# Substitutions in an antibody Fv modelled against ferredoxin CarAc

The target was ferredoxin CarAc from Pseudomonadota.

Target sequence: MTIIQRSVWVNLMAERTALCQASSLEVGAMARFEVAGEDPLLLINDGGEFRLIDDDCTHAIASLSEGRLEGGVIFCPLHGGSFDIRTGKARSLPCKQTLRTHKVSVKDGVVYYEG

Starting Fv, numbered sequentially along each chain: VH: EVQLVQSGAEVKKPGASVKVSCKASGYKYTHNWFYWVRQAPGQGLEWIGEIFPEDSDTNFNEKFKSRATLTVDTSTSTAYLELSSLRSEDTAVYYCARSNRLAYWGQGTLVTVSS VL: DIQMTQSPSSLSASVGDRVTITCKASQNIDIGVAWFQQKPGKAPKGLIYSVKLLQSGVPSRFSGSGSGTDFTLTISSLQPEDFATYYCQQHYDDEQTFGQGTKVEIK

Predicted starting complex, target first:
Amino acid sequence: MTIIQRSVWVNLMAERTALCQASSLEVGAMARFEVAGEDPLLLINDGGEFRLIDDDCTHAIASLSEGRLEGGVIFCPLHGGSFDIRTGKARSLPCKQTLRTHKVSVKDGVVYYEG
Amino acid sequence: EVQLVQSGAEVKKPGASVKVSCKASGYKYTHNWFYWVRQAPGQGLEWIGEIFPEDSDTNFNEKFKSRATLTVDTSTSTAYLELSSLRSEDTAVYYCARSNRLAYWGQGTLVTVSS
Amino acid sequence: DIQMTQSPSSLSASVGDRVTITCKASQNIDIGVAWFQQKPGKAPKGLIYSVKLLQSGVPSRFSGSGSGTDFTLTISSLQPEDFATYYCQQHYDDEQTFGQGTKVEIK
Repeated sequence: MTIIQRSVWVNLMAERTALCQASSLEVGAMARFEVAGEDPLLLINDGGEFRLIDDDCTHAIASLSEGRLEGGVIFCPLHGGSFDIRTGKARSLPCKQTLRTHKVSVKDGVVYYEG
Repeated sequence: EVQLVQSGAEVKKPGASVKVSCKASGYKYTHNWFYWVRQAPGQGLEWIGEIFPEDSDTNFNEKFKSRATLTVDTSTSTAYLELSSLRSEDTAVYYCARSNRLAYWGQGTLVTVSS
Repeated sequence: DIQMTQSPSSLSASVGDRVTITCKASQNIDIGVAWFQQKPGKAPKGLIYSVKLLQSGVPSRFSGSGSGTDFTLTISSLQPEDFATYYCQQHYDDEQTFGQGTKVEIK
């Protein structure tokens, strides 16, 4: 029993999920992750600071990882809507519902989803 | 596991209303659309509408807009479809689905409208 | 609203065959297409979204292609579990629509 046996307190303590090595995601790059029990997540290296947001566009069935990242704004690949990657707030129509943001940390060179 | 469990089959007379429930469980975070789709016997899929739980924003198939009401109880993670002024043509299996690329579907609820 | 027309409406095929199903939109919908599989008595299952992105757990023999108005679902080597009805869906417009379905039957 490898990953789940590591912790007898899995659901009693907030478990963090290792996503990647911090060095593996260049500044300005992004990567999609699938985490059990979650919708897909999008990790962004924003000028050396990691941001984690939902990968699903709130307007359309579209992956933001397939979109364009410019100046702290992520553009959905469908319809040209966009979001602020720091707050998740919609920046342009037709997007209007707020995109969720998630806690992330870097420890010993590893980027973690904090739940 | 993400699961969508719907209410049981219903038999209704023309002119009545029906309310179908869809309880979602197994999500760590939920912030995306509930979808409603129906399928008449021997027919294809027909989209009815969708609701965003956090702000109750909705979109509808024009065909159903005047007769369908979508609601969500966020405290129980349960979505509801109410369809009024039922006709025999409304006999169908009614499905809920969660937006996550429509990856999660309820088991369906048979509604039979007989004169 | 945007109409989605699938072809063929049904087809017969053998295990191992390459199967191609097409879907034509009544207007340009960019990449706003998803594909679903449904077996008798069961809820639909998502296969592909945004034209070509596989849903989690969907075998790699399924692929999607197209853009604009013409879209294709391909099963590279049909398996026994693939005999089902397949639907395309557009989600480009707020008022979403499904194609009429394509039934894939054993030959």

All structures and binding outcomes were computed predictions, not measurements.

## VH F52P + D55L

In CDR-H2, Phe52 rested against target Gln97 and Asp55 hydrogen-bonded to it. Replacing them with proline and leucine was predicted to be severely damaging. No reliable binding mode emerged, but both contacts were probably lost, and proline may have distorted the loop.

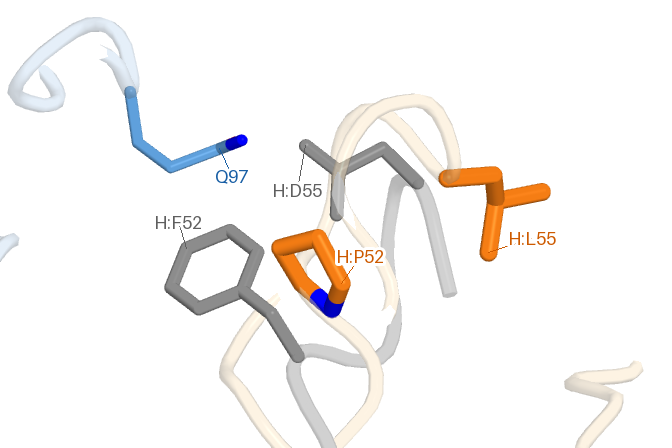
VH F52P + D55L near target Gln97, with old side chains gray, new ones orange and target residues blue. The close-ups each come from a single predicted structure, whose polar contacts are dashed; the text follows the consensus of the predictions, so the two can differ.

## VH G26S + W33V + D55E + VL G32L

VH Trp33 in CDR-H1 hydrogen-bonded to the target Thr58 backbone, and VH Asp55 to target Gln97. VH Gly26 had no steady partner, while VL Gly32 in CDR-L1 grazed target Leu78. The mutant ranked far worse and could not be placed with confidence. Valine cannot supply the indole's hydrogen bond, although any substitution could have contributed.

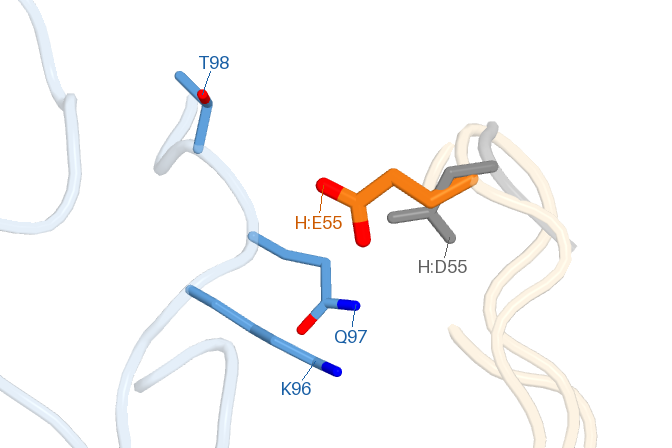
VH D55E laid onto the earlier pose, near target Lys96, Gln97 and Thr98.

## VH H31R + R101F

His31 in CDR-H1 lay against target Arg100. Arg101 in CDR-H3 contacted target Pro40 and formed a salt bridge with target Asp56. Computed binding went down sharply, leaving the pose uncertain. Losing the positive charge beside that aspartate was a plausible cause.

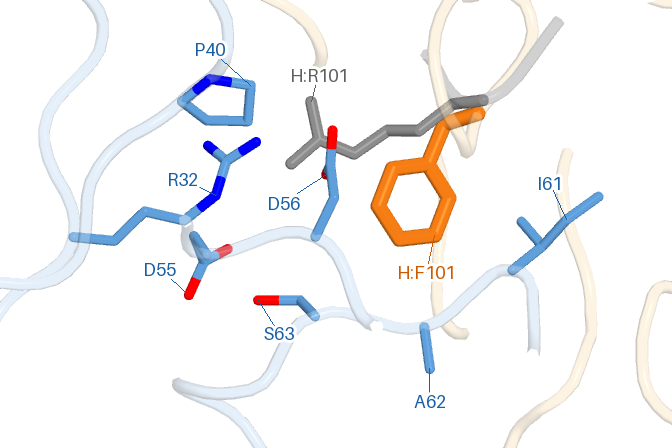
VH R101F with target residues including Pro40 and Asp56.

## VH Y29I + D57M + R101A + VL S56H

VH Asp57 in CDR-H2 paired with target Lys96 and hydrogen-bonded to target Gln97, while VH Arg101 paired with target Asp56. VH Tyr29 (CDR-H1) and VL Ser56 (CDR-L2) made little or no contact. The combination was predicted to destabilize the complex greatly. It gave no dependable structure, probably because neutral side chains replaced both salt-bridging residues.

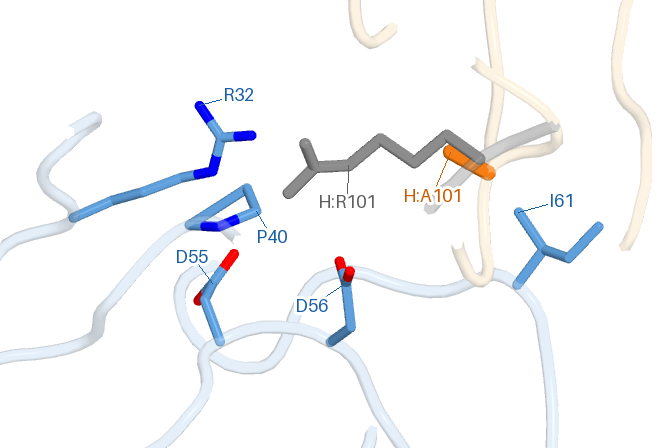
VH R101A with target residues including Pro40 and Asp56.

## VH W33Y

Tyrosine replaced the tryptophan that hydrogen-bonded to the target Thr58 backbone. This mutant ranked worse, and its placement was unresolved. Tyrosine is also an aromatic hydrogen-bond donor, so the size or donor geometry of the indole seemed to matter.

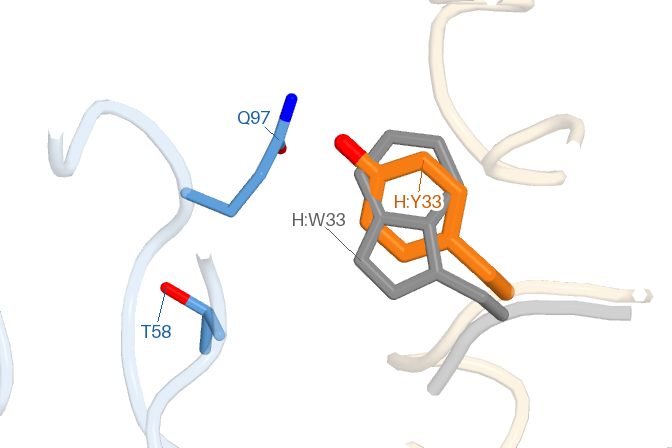
VH W33Y near target Thr58 and Gln97.

## VH H31R + VL D94Q

VH His31 touched target Arg100, and VL Asp94 in CDR-L3 hydrogen-bonded to target His59. The pair of substitutions was predicted to be tolerated, without gain, and was not kept. VH Arg31 contacted target Thr98 and Arg100 and bonded to the Leu99 backbone. VH Tyr29 and Asn32 gained hydrogen bonds to target Glu38 and Arg100, respectively, perhaps offsetting the lack of steady contact at VL Gln94.

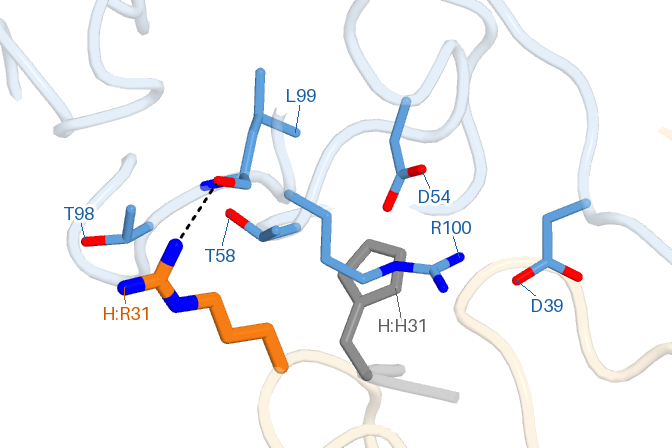
VH H31R with target residues including Thr98, Leu99 and Arg100.

## VH T30Q + H31R + Y35F + D57Y

In CDR-H1, Thr30 had no steady contact, His31 met target Arg100, and Tyr35 brushed target Ile61. VH Asp57 engaged target Lys96 and Gln97. Computed binding fell steeply, with no trustworthy pose. Since H31R had appeared in a tolerated mutant, suspicion fell on the others, particularly the loss of charge at VH position 57.

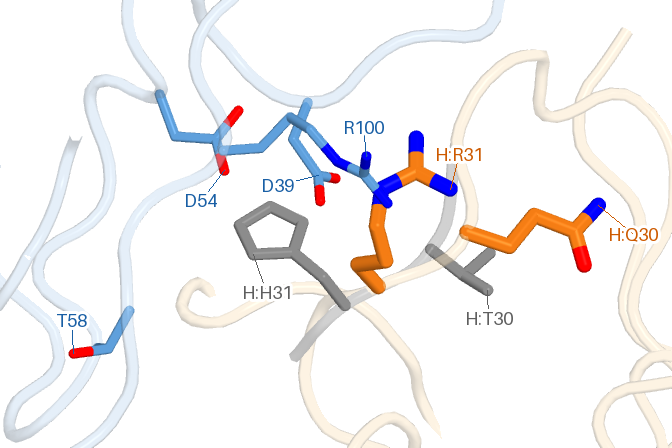
VH T30Q + H31R near target Asp39, Asp54, Thr58 and Arg100.

## VH Y27G + VL Y49F

VH Tyr27 in CDR-H1 skimmed target Gly37 and Asp39. The framework residue VL Tyr49 hydrogen-bonded to target Arg32 and lay against target Ile61. The ranking was essentially unchanged, so the starting design was retained. VL Phe49 contacted target Ile61 and Ser63, suggesting that the ring could serve without its hydroxyl.

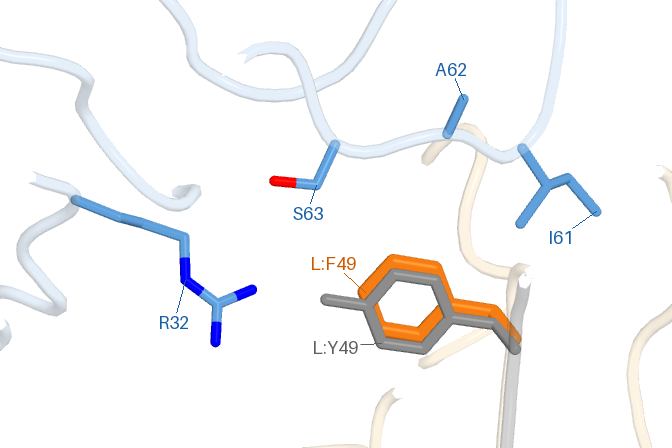
VL Y49F near target Arg32, Ile61, Ala62 and Ser63.

## VH D55Y

Asp55, a hydrogen-bond partner of target Gln97, was changed alone to tyrosine. The substitution was predicted to be damaging, and the new contacts could not be assigned. A short carboxylate probably suited the glutamine's amide better than a bulky ring did.

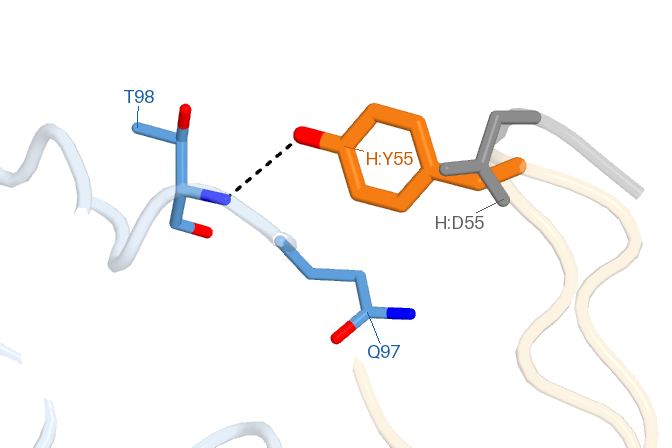
VH D55Y near target Gln97 and Thr98.

## VH Y29S + H31W

Tyr29 lacked a steady partner, whereas His31 leaned on target Arg100. Computed binding stayed about level, and neither substitution was carried forward. VH Ser29 hydrogen-bonded to target Arg100, VH Trp31 covered target Thr98 and Arg100, and VH Asn32 bonded to target Asp39. Extra contacts in this region apparently brought little net benefit.

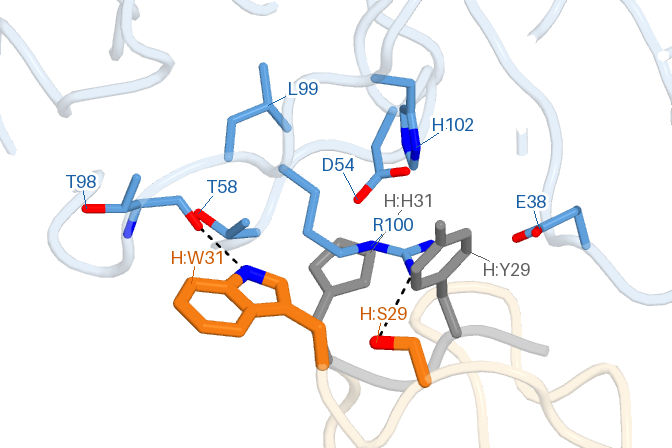
VH Y29S + H31W with target residues including Thr98 and Arg100.

## VH H31S + VL I31T

Small hydroxyl-bearing residues replaced VH His31, beside target Arg100, and VL Ile31 in CDR-L1, beside target Pro77. The mutant ranked better and became the best design so far. VH Ser31 still met target Arg100, while VL Thr31 only grazed target Leu78. VH Asn100 and VL His91 gained hydrogen bonds to the backbone of target Ala60 and Ile61, respectively, although VH Leu102 lost contact with the latter. Together, the smaller side chains may have let the Fv settle better against this target loop.

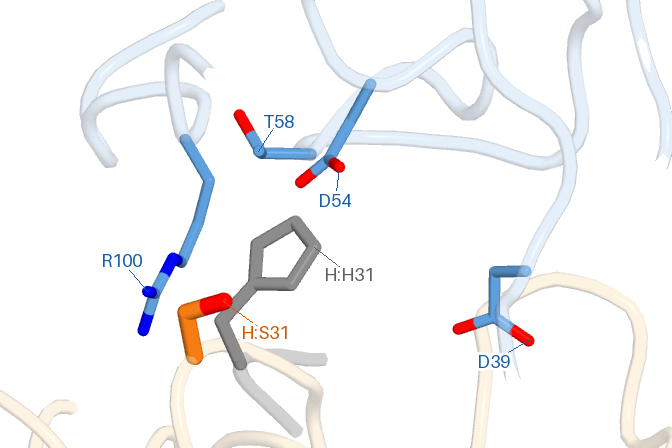
VH H31S near target Asp39, Asp54, Thr58 and Arg100.

## VH Y27E + T30I + S31G + VL G32V

In the updated design, VH Tyr27 lay against target Asp39, and VH Ser31 against target Arg100, which VH Thr30 brushed. VL Gly32 lightly touched target Ile61 and Leu78. These substitutions were predicted to be highly damaging, and no convincing pose was found. Repulsion between VH Glu27 and target Asp39, or crowding by VL Val32, could have been responsible.

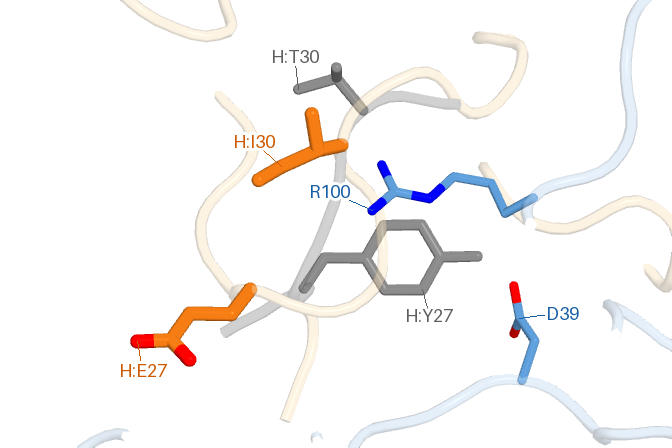
VH Y27E + T30I laid onto the earlier pose, near target Asp39 and Arg100.

## VH Y29W + N100R + R101F + VL G32E

In CDR-H3, Asn100 hydrogen-bonded to the backbone of target Cys57 and Ala60, and Arg101 now formed salt bridges with target Asp39 and Asp56. VH Tyr29 and VL Gly32 made only glancing contacts. The mutant ranked far worse than the best design so far. Its geometry was uncertain, but removing the arginine from its acidic partners was again a likely contributor.

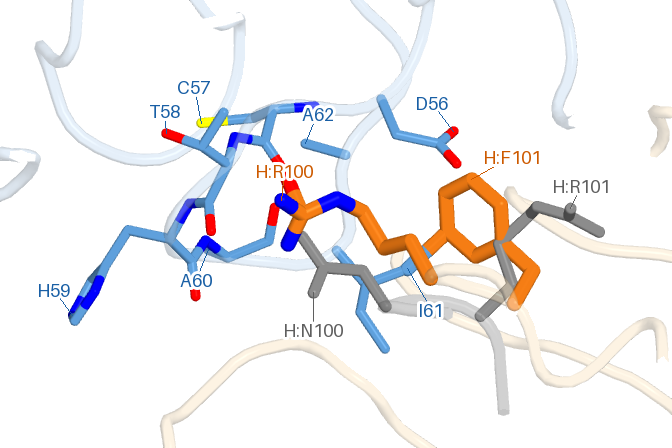
VH N100R + R101F beside the target segment from Asp56 to Ala62.

## VH Y27R + K28V + Y29E + VL D94T

VH Tyr27 contacted target Asp39, while VH Lys28 met target Glu38 and bonded to the target Gly115 backbone. VH Tyr29 skimmed target Glu38, Arg100 and His102, and VL Asp94 bonded to target His59. Computed binding went down heavily. Without a reliable structure, the rearranged CDR-H1 charges remained only one possible explanation.

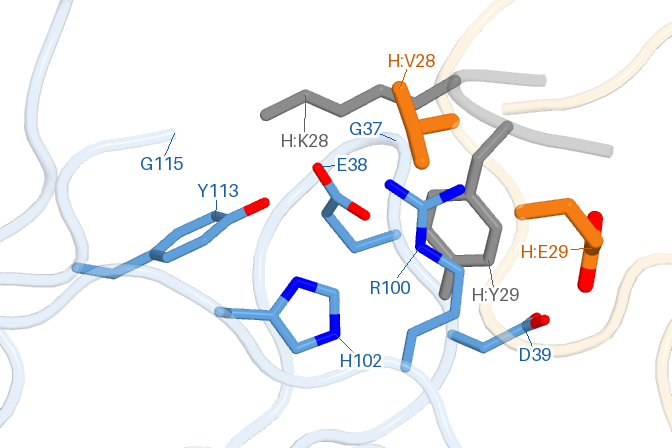
VH K28V + Y29E laid onto the earlier pose, with target residues including Glu38, Arg100 and Gly115.

## VL H91R

His91 in CDR-L3 lay against target Ala60 and Ile61 and hydrogen-bonded to the backbone of target His59 and Ile61. Arginine was predicted to be tolerated, but offered no advantage and was not adopted. It preserved the packing and main-chain bond with target Ile61, and VH Tyr29 gained a bond to target Glu38. That gain may have balanced the lost histidine contacts.

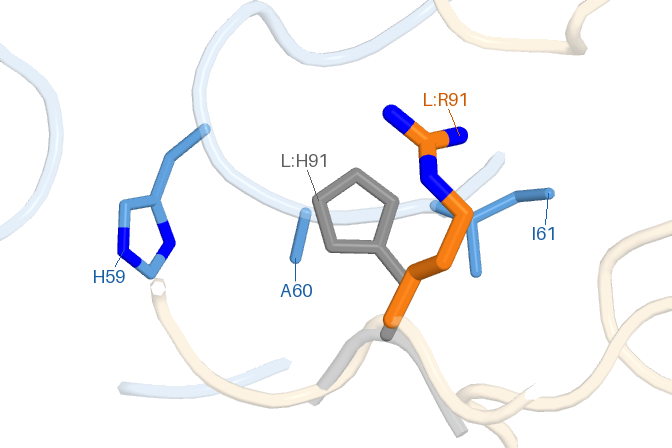
VL H91R near target His59, Ala60 and Ile61.

## VL Q96I

Gln96 in CDR-L3 had no steady contact with CarAc. Its replacement by isoleucine was predicted to be advantageous and was carried forward. Isoleucine had no steady target partner either, so the contacts did not explain the gain.

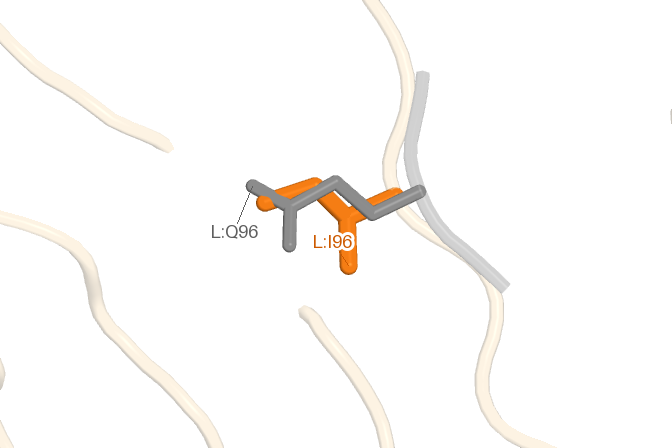
VL Q96I, with no target residue close enough to be drawn.

## VH N32S + N100I + VL G32A + K52S

VH Asn32 in CDR-H1 hydrogen-bonded to target Asp39. VH Asn100 bonded to the backbone of target Cys57 and Ala60 and touched target Thr58. VL Gly32 grazed target Ile61 and Leu78, and VL Lys52 in CDR-L2 grazed target Glu66. The combination was predicted to stabilize the complex greatly and became the best design so far.

VH Ile100 packed against target Asp56 and Ala60. VH Ser32 and VL Ala32 made only light contacts, and VL Ser52 no steady one. New hydrogen bonds joined VH Tyr27 to target Arg100 and VL Asp93 to target His59. Nonpolar packing may have outweighed asparagine's hydrogen bonds, which come at the cost of shedding water, but no substitution was tested alone.

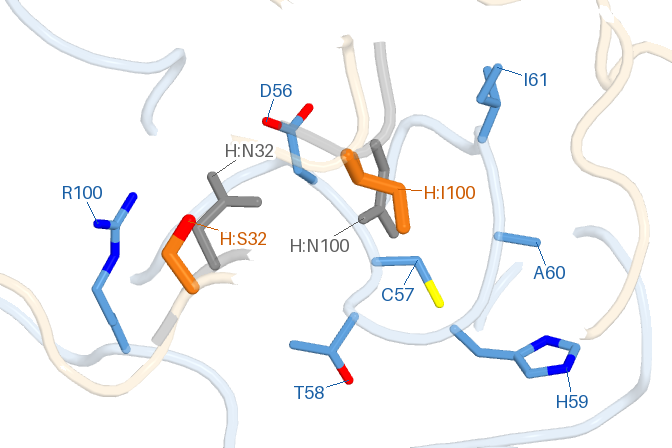
VH N32S + N100I with target residues including Asp56, Ala60 and Arg100.

## VH F52H + VL A32I

VH Phe52 rested on target Gln97, while VL Ala32 just reached target Ile61 and Leu78. The mutant ranked far worse. VH His52 kept its partner, VL Ile32 pressed against target Leu78, and VH Glu54 gained contacts with target Gln97 and Thr98. However, the bonds from VH Tyr27 to target Arg100 and from VL His91 to target His59 disappeared, as did the packing of VH Trp33 against target Gln97. The bulkier isoleucine may have shifted the Fv, though an effect of F52H could not be excluded.

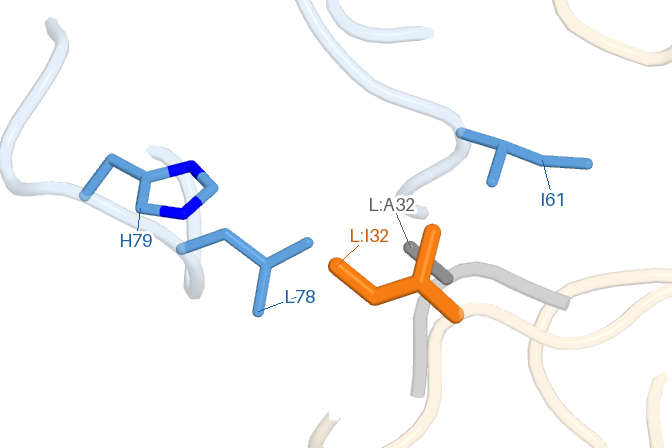
VL A32I near target Ile61, Leu78 and His79.

## The best design and what the predictions favored

The best design overall carried VH H31S + N32S + N100I and VL I31T + G32A + K52S + Q96I. It ranked far better than the start and had a confidently modelled interface.

Final sequence: VH: EVQLVQSGAEVKKPGASVKVSCKASGYKYTSSWFYWVRQAPGQGLEWIGEIFPEDSDTNFNEKFKSRATLTVDTSTSTAYLELSSLRSEDTAVYYCARSIRLAYWGQGTLVTVSS VL: DIQMTQSPSSLSASVGDRVTITCKASQNIDTAVAWFQQKPGKAPKGLIYSVSLLQSGVPSRFSGSGSGTDFTLTISSLQPEDFATYYCQQHYDDEITFGQGTKVEIK

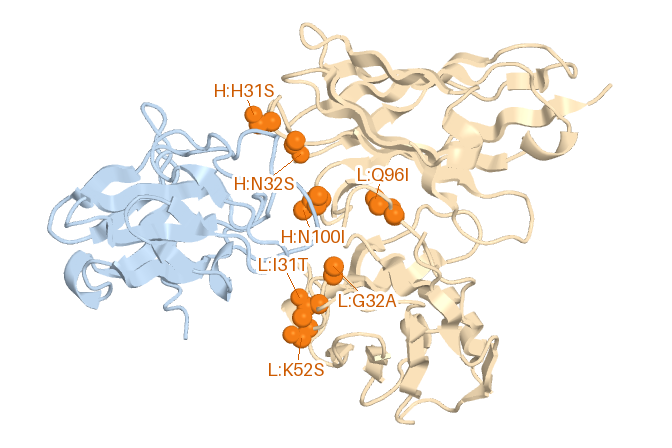
The final complex, with CarAc pale blue, the Fv pale orange and side chains that differ from the start as orange spheres.

The predictions favored keeping a set of VH anchors. Arg101 supplied positive charge to target Asp39 and Asp56, and Asp57 supplied negative charge to target Lys96. Trp33 bonded to the target Thr58 backbone, while Phe52 and Asp55 engaged target Gln97. Every mutant altering one of these ranked worse, although only Trp33 and Asp55 were tested singly.

Around these anchors, VL Tyr49 and His91 covered target Ile61, VL Tyr92 met target His79, and VL Asp93 and Asp94 bonded to target His59. This side was more forgiving, tolerating VL Phe49, Arg91 and Gln94.

Predicted gains came with isoleucine at VL 96 and, in combinations, with isoleucine at VH 100 and small residues at positions 31 and 32 of both chains. Larger residues at VH 31 added contacts without evident benefit. The predictions favored avoiding loss of the salt bridges and, more tentatively, anything larger than alanine at VL 32, where leucine, valine, glutamate and isoleucine appeared only in combinations that ranked far worse.